A lone histidine sits among the phenylalanines and leucines of this site on the DUF192 domain-containing protein from Thermodesulfitimonas autotrophica. The binder facing it was a 79-residue helical minibinder. Nothing was tested at the bench: all structures and effects on binding are a model's predictions.

Target: MLVRVVNESSGNVLAEQAEVARSFGRRLKGLLLRRGLGPSEGLVIEPCNAIHTFFMLFPIDAVFYDFAGCVVAVFPYLVPFRCTPFVREAQGVVELPAGKVAATGTQPGDRLAFLPARFGG

Starting binder: DNEEKELLETAAEQFIIFLKALKKQAKSPKDIKDLIDYLKKIAKSVKDKEENNESLKDVWEELRDEIKEIIKELKEELQ

Here is the predicted structure of the unmutated complex.
Amino acid sequence: MLVRVVNESSGNVLAEQAEVARSFGRRLKGLLLRRGLGPSEGLVIEPCNAIHTFFMLFPIDAVFYDFAGCVVAVFPYLVPFRCTPFVREAQGVVELPAGKVAATGTQPGDRLAFLPARFGG
Amino acid sequence: DNEEKELLETAAEQFIIFLKALKKQAKSPKDIKDLIDYLKKIAKSVKDKEENNESLKDVWEELRDEIKEIIKELKEELQ
Repeated sequence: MLVRVVNESSGNVLAEQAEVARSFGRRLKGLLLRRGLGPSEGLVIEPCNAIHTFFMLFPIDAVFYDFAGCVVAVFPYLVPFRCTPFVREAQGVVELPAGKVAATGTQPGDRLAFLPARFGG
Repeated sequence: DNEEKELLETAAEQFIIFLKALKKQAKSPKDIKDLIDYLKKIAKSVKDKEENNESLKDVWEELRDEIKEIIKELKEELQ
């Protein structure tokens, strides 16, 4: 399933096409992300309240949100071989190309919308 | 190097805590099997780092040993 992730508070799009991982096995696969994300791509992992970057080849941005879609924590430019803390309020996380949080001004308190991905097919 | 080793040790400790939290989320036999497969992939990657980095070998070896213990516990839960 692909979604478009929008920061409704700023009007900026975080990802035009983000995969959604909800089953335990798919969430594990999402936590072992080894390939890069393109500029319009993302990965939504739900439920999730912490991630790691062990054995990743590139930095990422991570945006944790609660059950209302409200951003509760951001971790910009998370380098390989790190873990985030456990984010107590988090329902899920959006993983994004490094730099996206800064480029969109995404911060705690912002509200995310998860919409059907838009594409010609 | 001493700073690099300390950073990795701290990250590895946090990573083990993270992996133990995943273990608690595995409820079905399928979840447990999926987690074992995930951990085996990580342990293989850790072993490659252990074999190719003499100065950090002990940190990688300890991480691999901790991951193997989690795998053992998960296999016991399947029985």

At the start, the binder's first helix lay along target F54, H52, C83 and F86. Its second covered target F24, L28 and F55, with binder Y38 hydrogen-bonded to that histidine, H52. A script mutated the binder, building each variant on the incumbent, the best design so far.

## Variant 1: positions 31, 38 and 42

D31→E, Y38→F and I42→K together weakened predicted binding sharply. The model could not place the binder reliably, so there were no new contacts to read. Plausibly, phenylalanine lacked the hydroxyl needed for target H52, and lysine put a charge beside target F55. The starting design stayed.

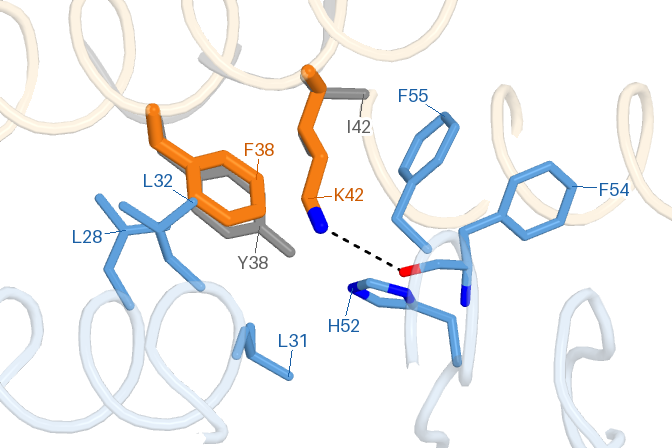
Y38→F and I42→K near target H52 and F55, with old side chains gray, new ones orange and target residues blue. These views use one predicted model apiece and draw its polar contacts as dashes; the text goes by what most predictions agree on, which may be fewer bonds.

## Variant 2: positions 17, 26 and 63

Carrying I17→L, A26→V and L63→G, the binder was predicted to be weaker than the incumbent. Binder V26 still met target F24, but L17 only grazed target F86, and G63 lost a faint contact with target F54. Glycine may also have loosened the third helix. None was kept.

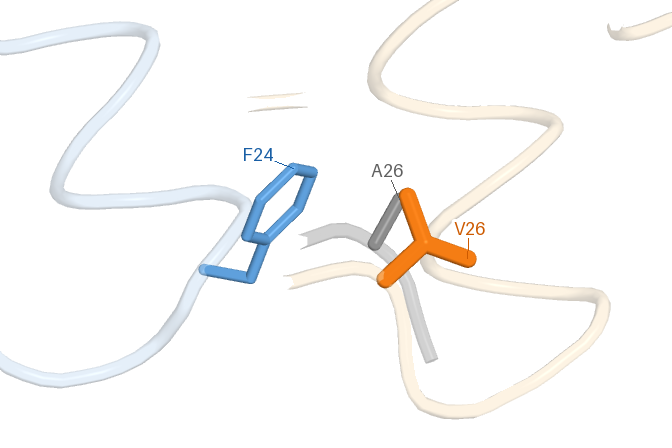
A26→V beside target F24.

## Variant 3: positions 11 and 21

With A11→Q and A21→S, modelled binding improved, and this became the incumbent. Binder A11 had touched only target F54. Glutamine also reached target R82 and hydrogen-bonded to the backbone of C83, while binder S21 stayed against target F86. The new bond was the likeliest source of the gain, though it was not isolated.

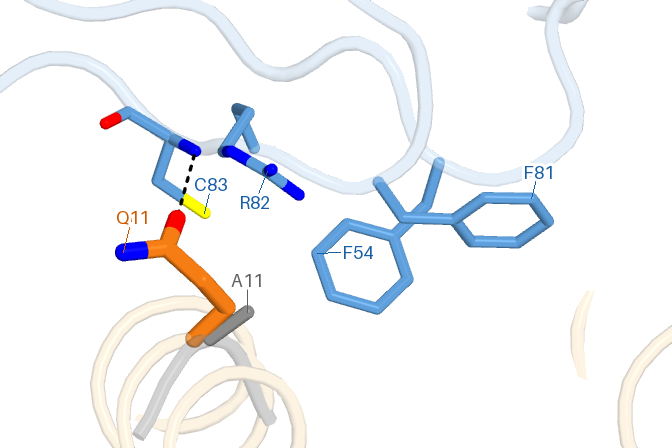
A11→Q with target F54, F81, R82 and C83.

## Variant 4: positions 18 and 45

After F18→I and S45→K, computed binding moved upward, and both were carried forward. The smaller, branched binder I18 kept target A50 and traded L31 and H52 for C83 and F86. Binder Q14 gained a hydrogen bond to the target's T84 backbone, suggesting a better-seated first helix. Binder K45 still lay against target F55, although its charge came near target R34.

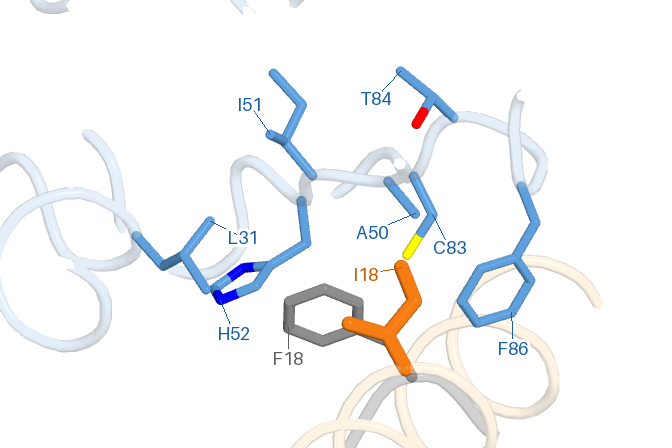
F18→I among target A50, H52, C83 and F86.

## Variant 5: positions 38 and 42

Y38→L with I42→P was predicted to be strongly destabilizing for binding, and was dropped. Binder L38 touched target L28, K29 and L33 but could not hydrogen-bond to H52. Binder P42 met target F55, yet proline probably distorted the second helix, which would fit binder L35 losing target F24.

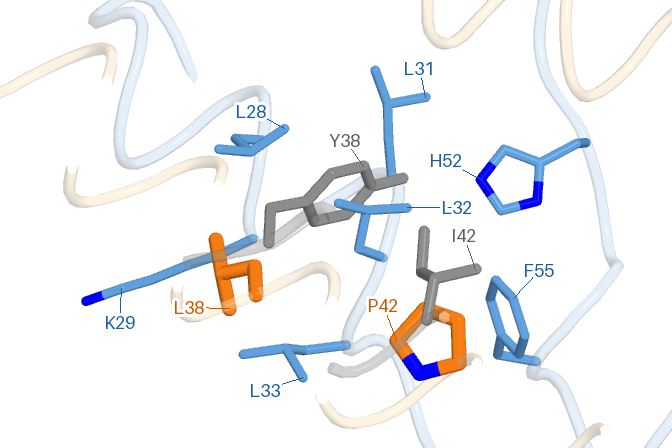
Y38→L and I42→P with target L28, L33, H52 and F55.

## Variant 6: positions 8 and 22

L8→V and L22→E weakened predicted binding, so the incumbent stood. Binder V8 lost leucine's light touch on target F54. Binder E22 formed a salt bridge with target R27 but gave up L28, and binder F15 slipped off target C83. An exposed ion pair may not have repaid the lost hydrophobic contact.

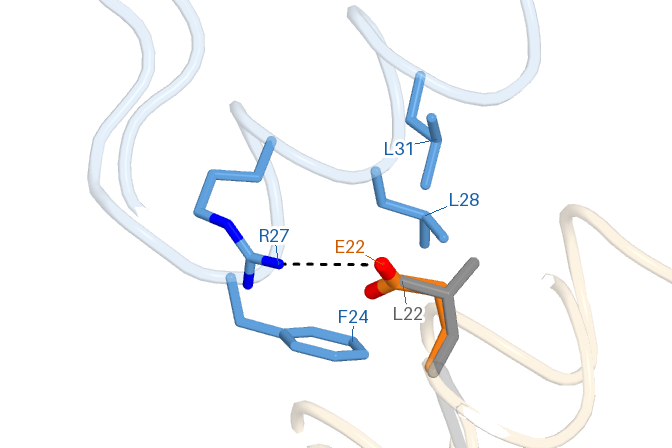
L22→E near target R27, L28 and L31.

## Variant 7: positions 15, 22 and 41

Carrying F15→L, L22→Q and K41→F, the binder was expected to bind more strongly, and it took over as incumbent. Binder L15 kept target H52 and F54 without C83, and Q22 kept target L28 without L31. Where binder K41 had made no lasting contact, phenylalanine covered target L32 and L33. That added hydrophobic cover, along with binder L8 settling onto target F54, may explain the gain.

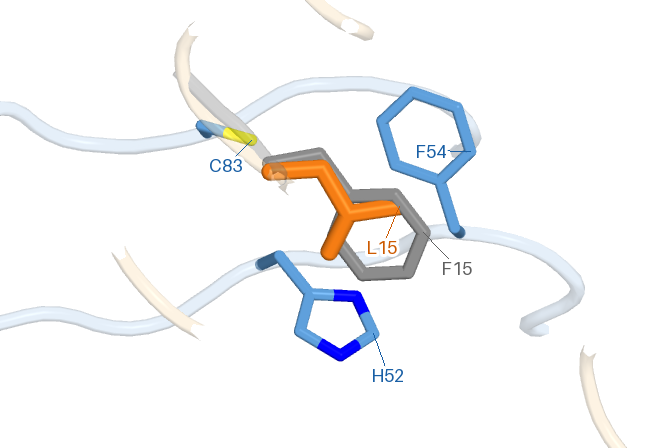
F15→L with target H52, F54 and C83.

## Variant 8: positions 11 and 12

Q11→W and A12→R impaired modelled binding and were discarded. Binder W11 lay against target F54, R82 and C83 but lost the backbone hydrogen bond, and binder L7 left target R82. Binder R12, like alanine, merely brushed target F54. Bulk seemed a poor substitute for the polar bond.

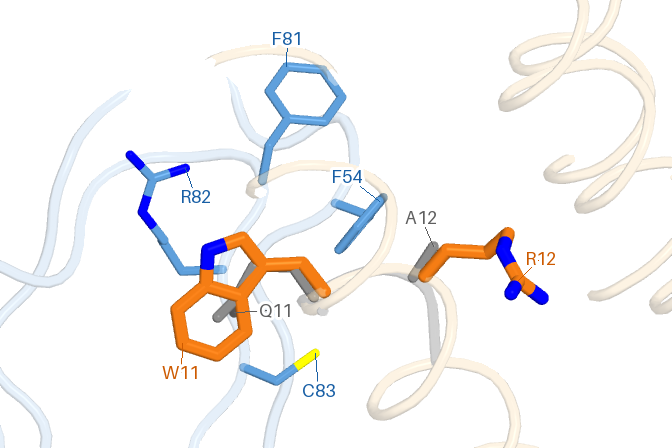
Q11→W and A12→R near target F54, R82 and C83.

## Variant 9: positions 26 and 63

After A26→R and L63→S, computed binding fell steeply, leaving the incumbent in place. Binder R26, in the loop after the first helix, lost alanine's contact with target F24, and binder Q14 lost its bond to target T84. Binder L63 had hardly touched the target, so any cost of serine probably came through the binder's own core.

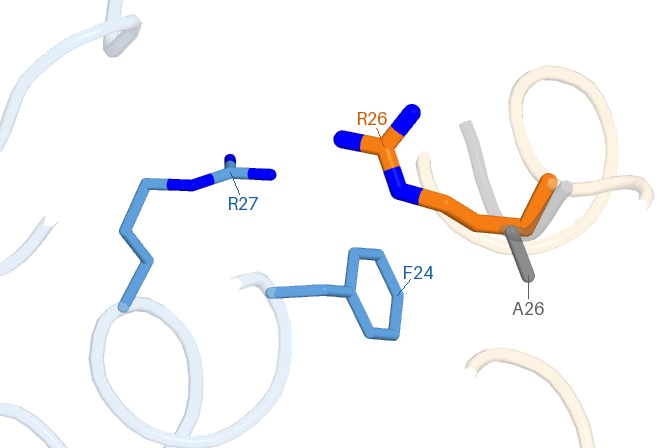
A26→R near target F24 and R27.

## Variant 10: positions 17 and 41

I17→L with F41→M was predicted to be about neutral for binding, and was not adopted. Binder L17 held target F86 this time, while M41 kept target L32 but not L33. Both positions apparently tolerated another hydrophobic side chain, which shifts suspicion in variant 2 toward its other mutations.

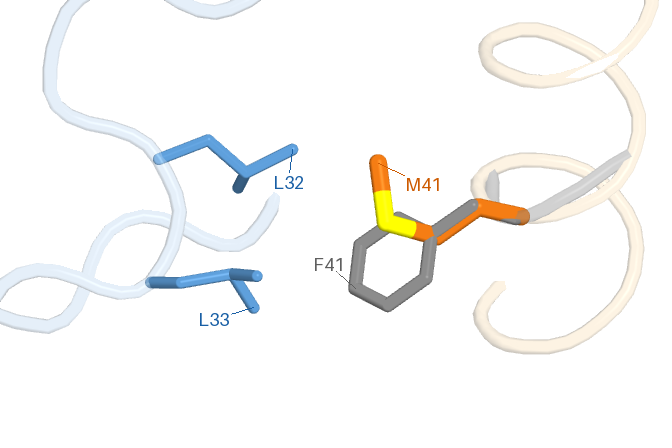
F41→M beside target L32 and L33.

## Variant 11: positions 7 and 42

L7→E and I42→L preserved predicted binding without displacing the incumbent. Binder E7 turned a nonpolar contact with target R82 into a salt bridge, and L42 met target F55 as isoleucine had. Binder Y38 also gained a hydrogen bond to the target's L28 backbone. The new polar contacts may only have offset the cost of shedding water.

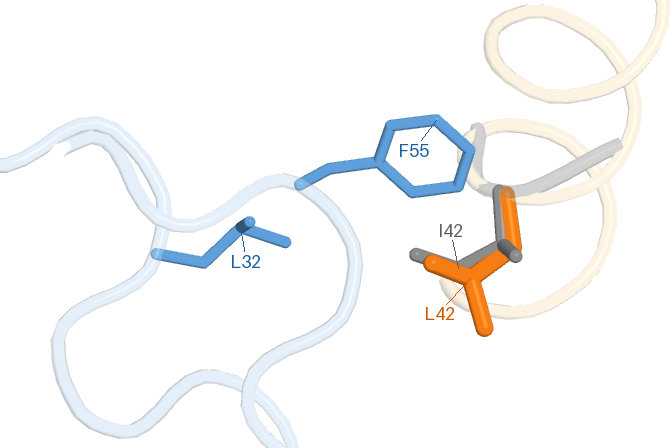
I42→L with target L32 and F55.

## Variant 12: positions 11 and 25

Carrying Q11→M and Q25→R, the binder was predicted to bind more weakly, and was set aside. Like tryptophan, binder M11 touched target F54, R82 and C83 without the backbone hydrogen bond. Binder R25 swapped faint contacts with target F24 and R27 for a hydrogen bond to N49, which apparently did not compensate.

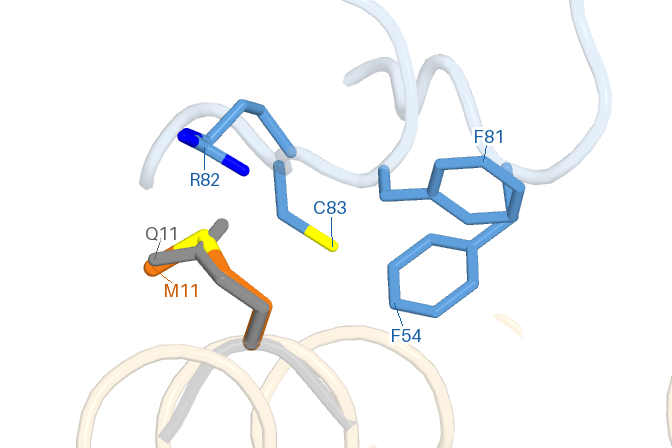
Q11→M with target F54, R82 and C83.

## Variant 13: positions 11 and 28

With Q11→E and S28→T, modelled binding was essentially unchanged, as was the incumbent. Binder E11 kept target F54 and R82 and the bond to the C83 backbone, presumably accepting it through a side-chain oxygen as glutamine could. Binder loop position 28 had no lasting target contact either way.

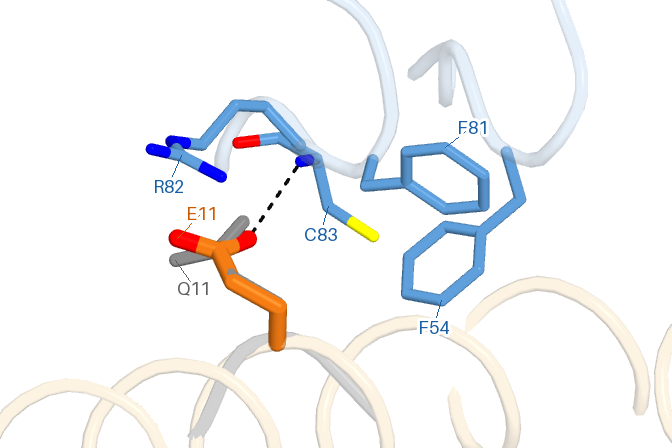
Q11→E with target F54, R82 and C83.

## Variant 14: positions 11 and 25

After Q11→N and Q25→E, computed binding moved neither up nor down appreciably, and neither was kept. The shorter binder N11 still touched target F54 and R82 and bonded to the C83 backbone. Binder E25 formed a salt bridge with target R27, again with no evident net gain.

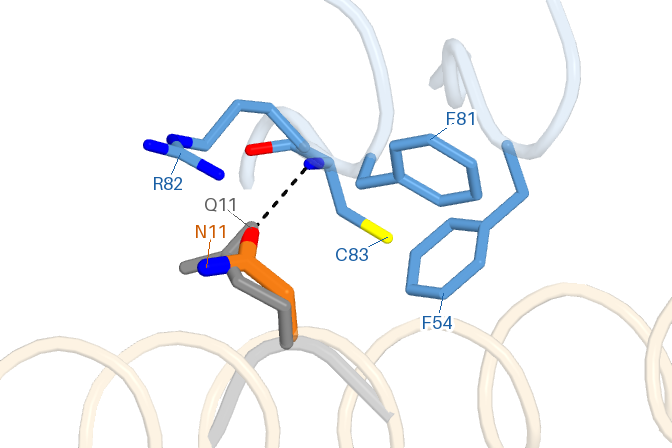
Q11→N with target F54, R82 and C83.

## Variant 15: positions 14 and 22

Q14→E with Q22→D was predicted to be roughly neutral for binding, so the incumbent remained. Binder E14 stayed against target C83 but lost the bond to the T84 backbone, which therefore looked dispensable. Binder D22 kept target L28, suggesting that negative charge alone had not been the problem in variant 6.

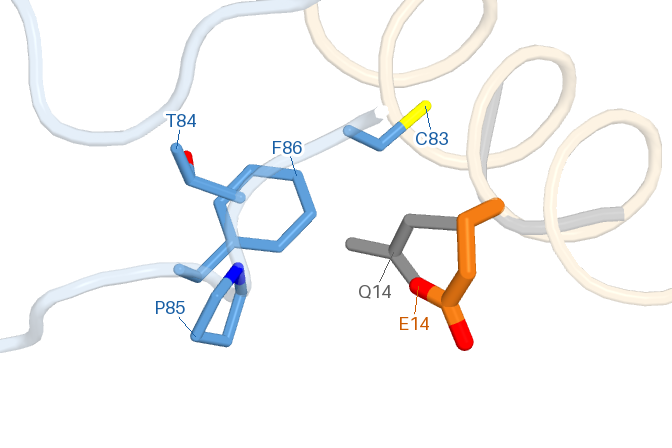
Q14→E near target C83, T84 and F86.

## Variant 16: positions 18 and 38

I18→L and Y38→E weakened predicted binding and were not kept. Binder L18 shifted from target C83 and F86 toward I51 and H52, while E38 kept target L28 but lost the bond to H52. Binder L8 and W60 also left target F54. Either mutation could have been responsible.

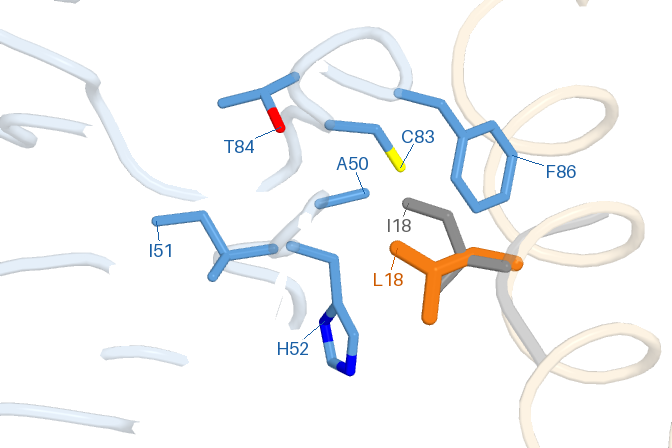
I18→L among target A50, H52, C83 and F86.

## What the predictions favor

The best design overall was variant 7, carrying A11→Q, F15→L, F18→I, A21→S, L22→Q, K41→F and S45→K. It had a confidently modelled interface and was predicted to bind far better than the start.

Final binder: DNEEKELLETQAEQLIIILKSQKKQAKSPKDIKDLIDYLKFIAKKVKDKEENNESLKDVWEELRDEIKEIIKELKEELQ

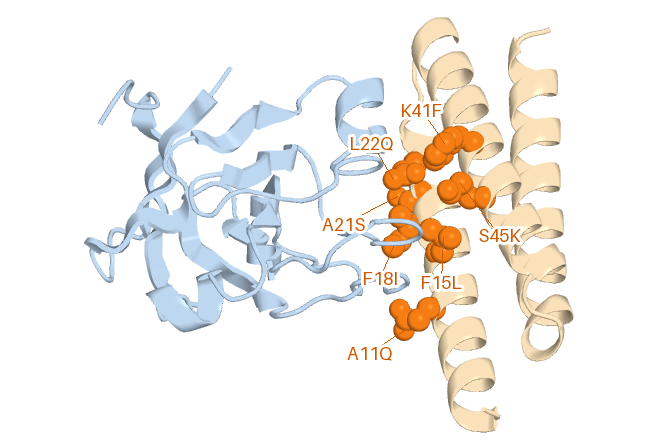
The final complex, with the target pale blue, the binder pale orange and side chains that differ from the start as orange spheres.

Mutations always came in groups, so each preference is an inference. The predictions favored a hydrogen bond from binder position 11 to the target's C83 backbone, supplied by glutamine, glutamate or asparagine. They also favored tyrosine at binder 38, facing target H52, since every variant replacing it fared worse.

Around those polar anchors, the model preferred hydrophobic cover: binder L8 and L15 on target F54, isoleucine at 18 and isoleucine or leucine at 17 on target F86, phenylalanine or methionine at 41 on target L32, and isoleucine or leucine at 42 on target F55. Binder A26 and L35 covered target F24, and W60 spanned target F54, F55 and F81.

Salt bridges to target R27 or R82 brought no net predicted gain. The changes to avoid, on these predictions, were large nonpolar residues at binder 11, arginine at 26, lysine or proline at 42, and glycine or serine in place of L63.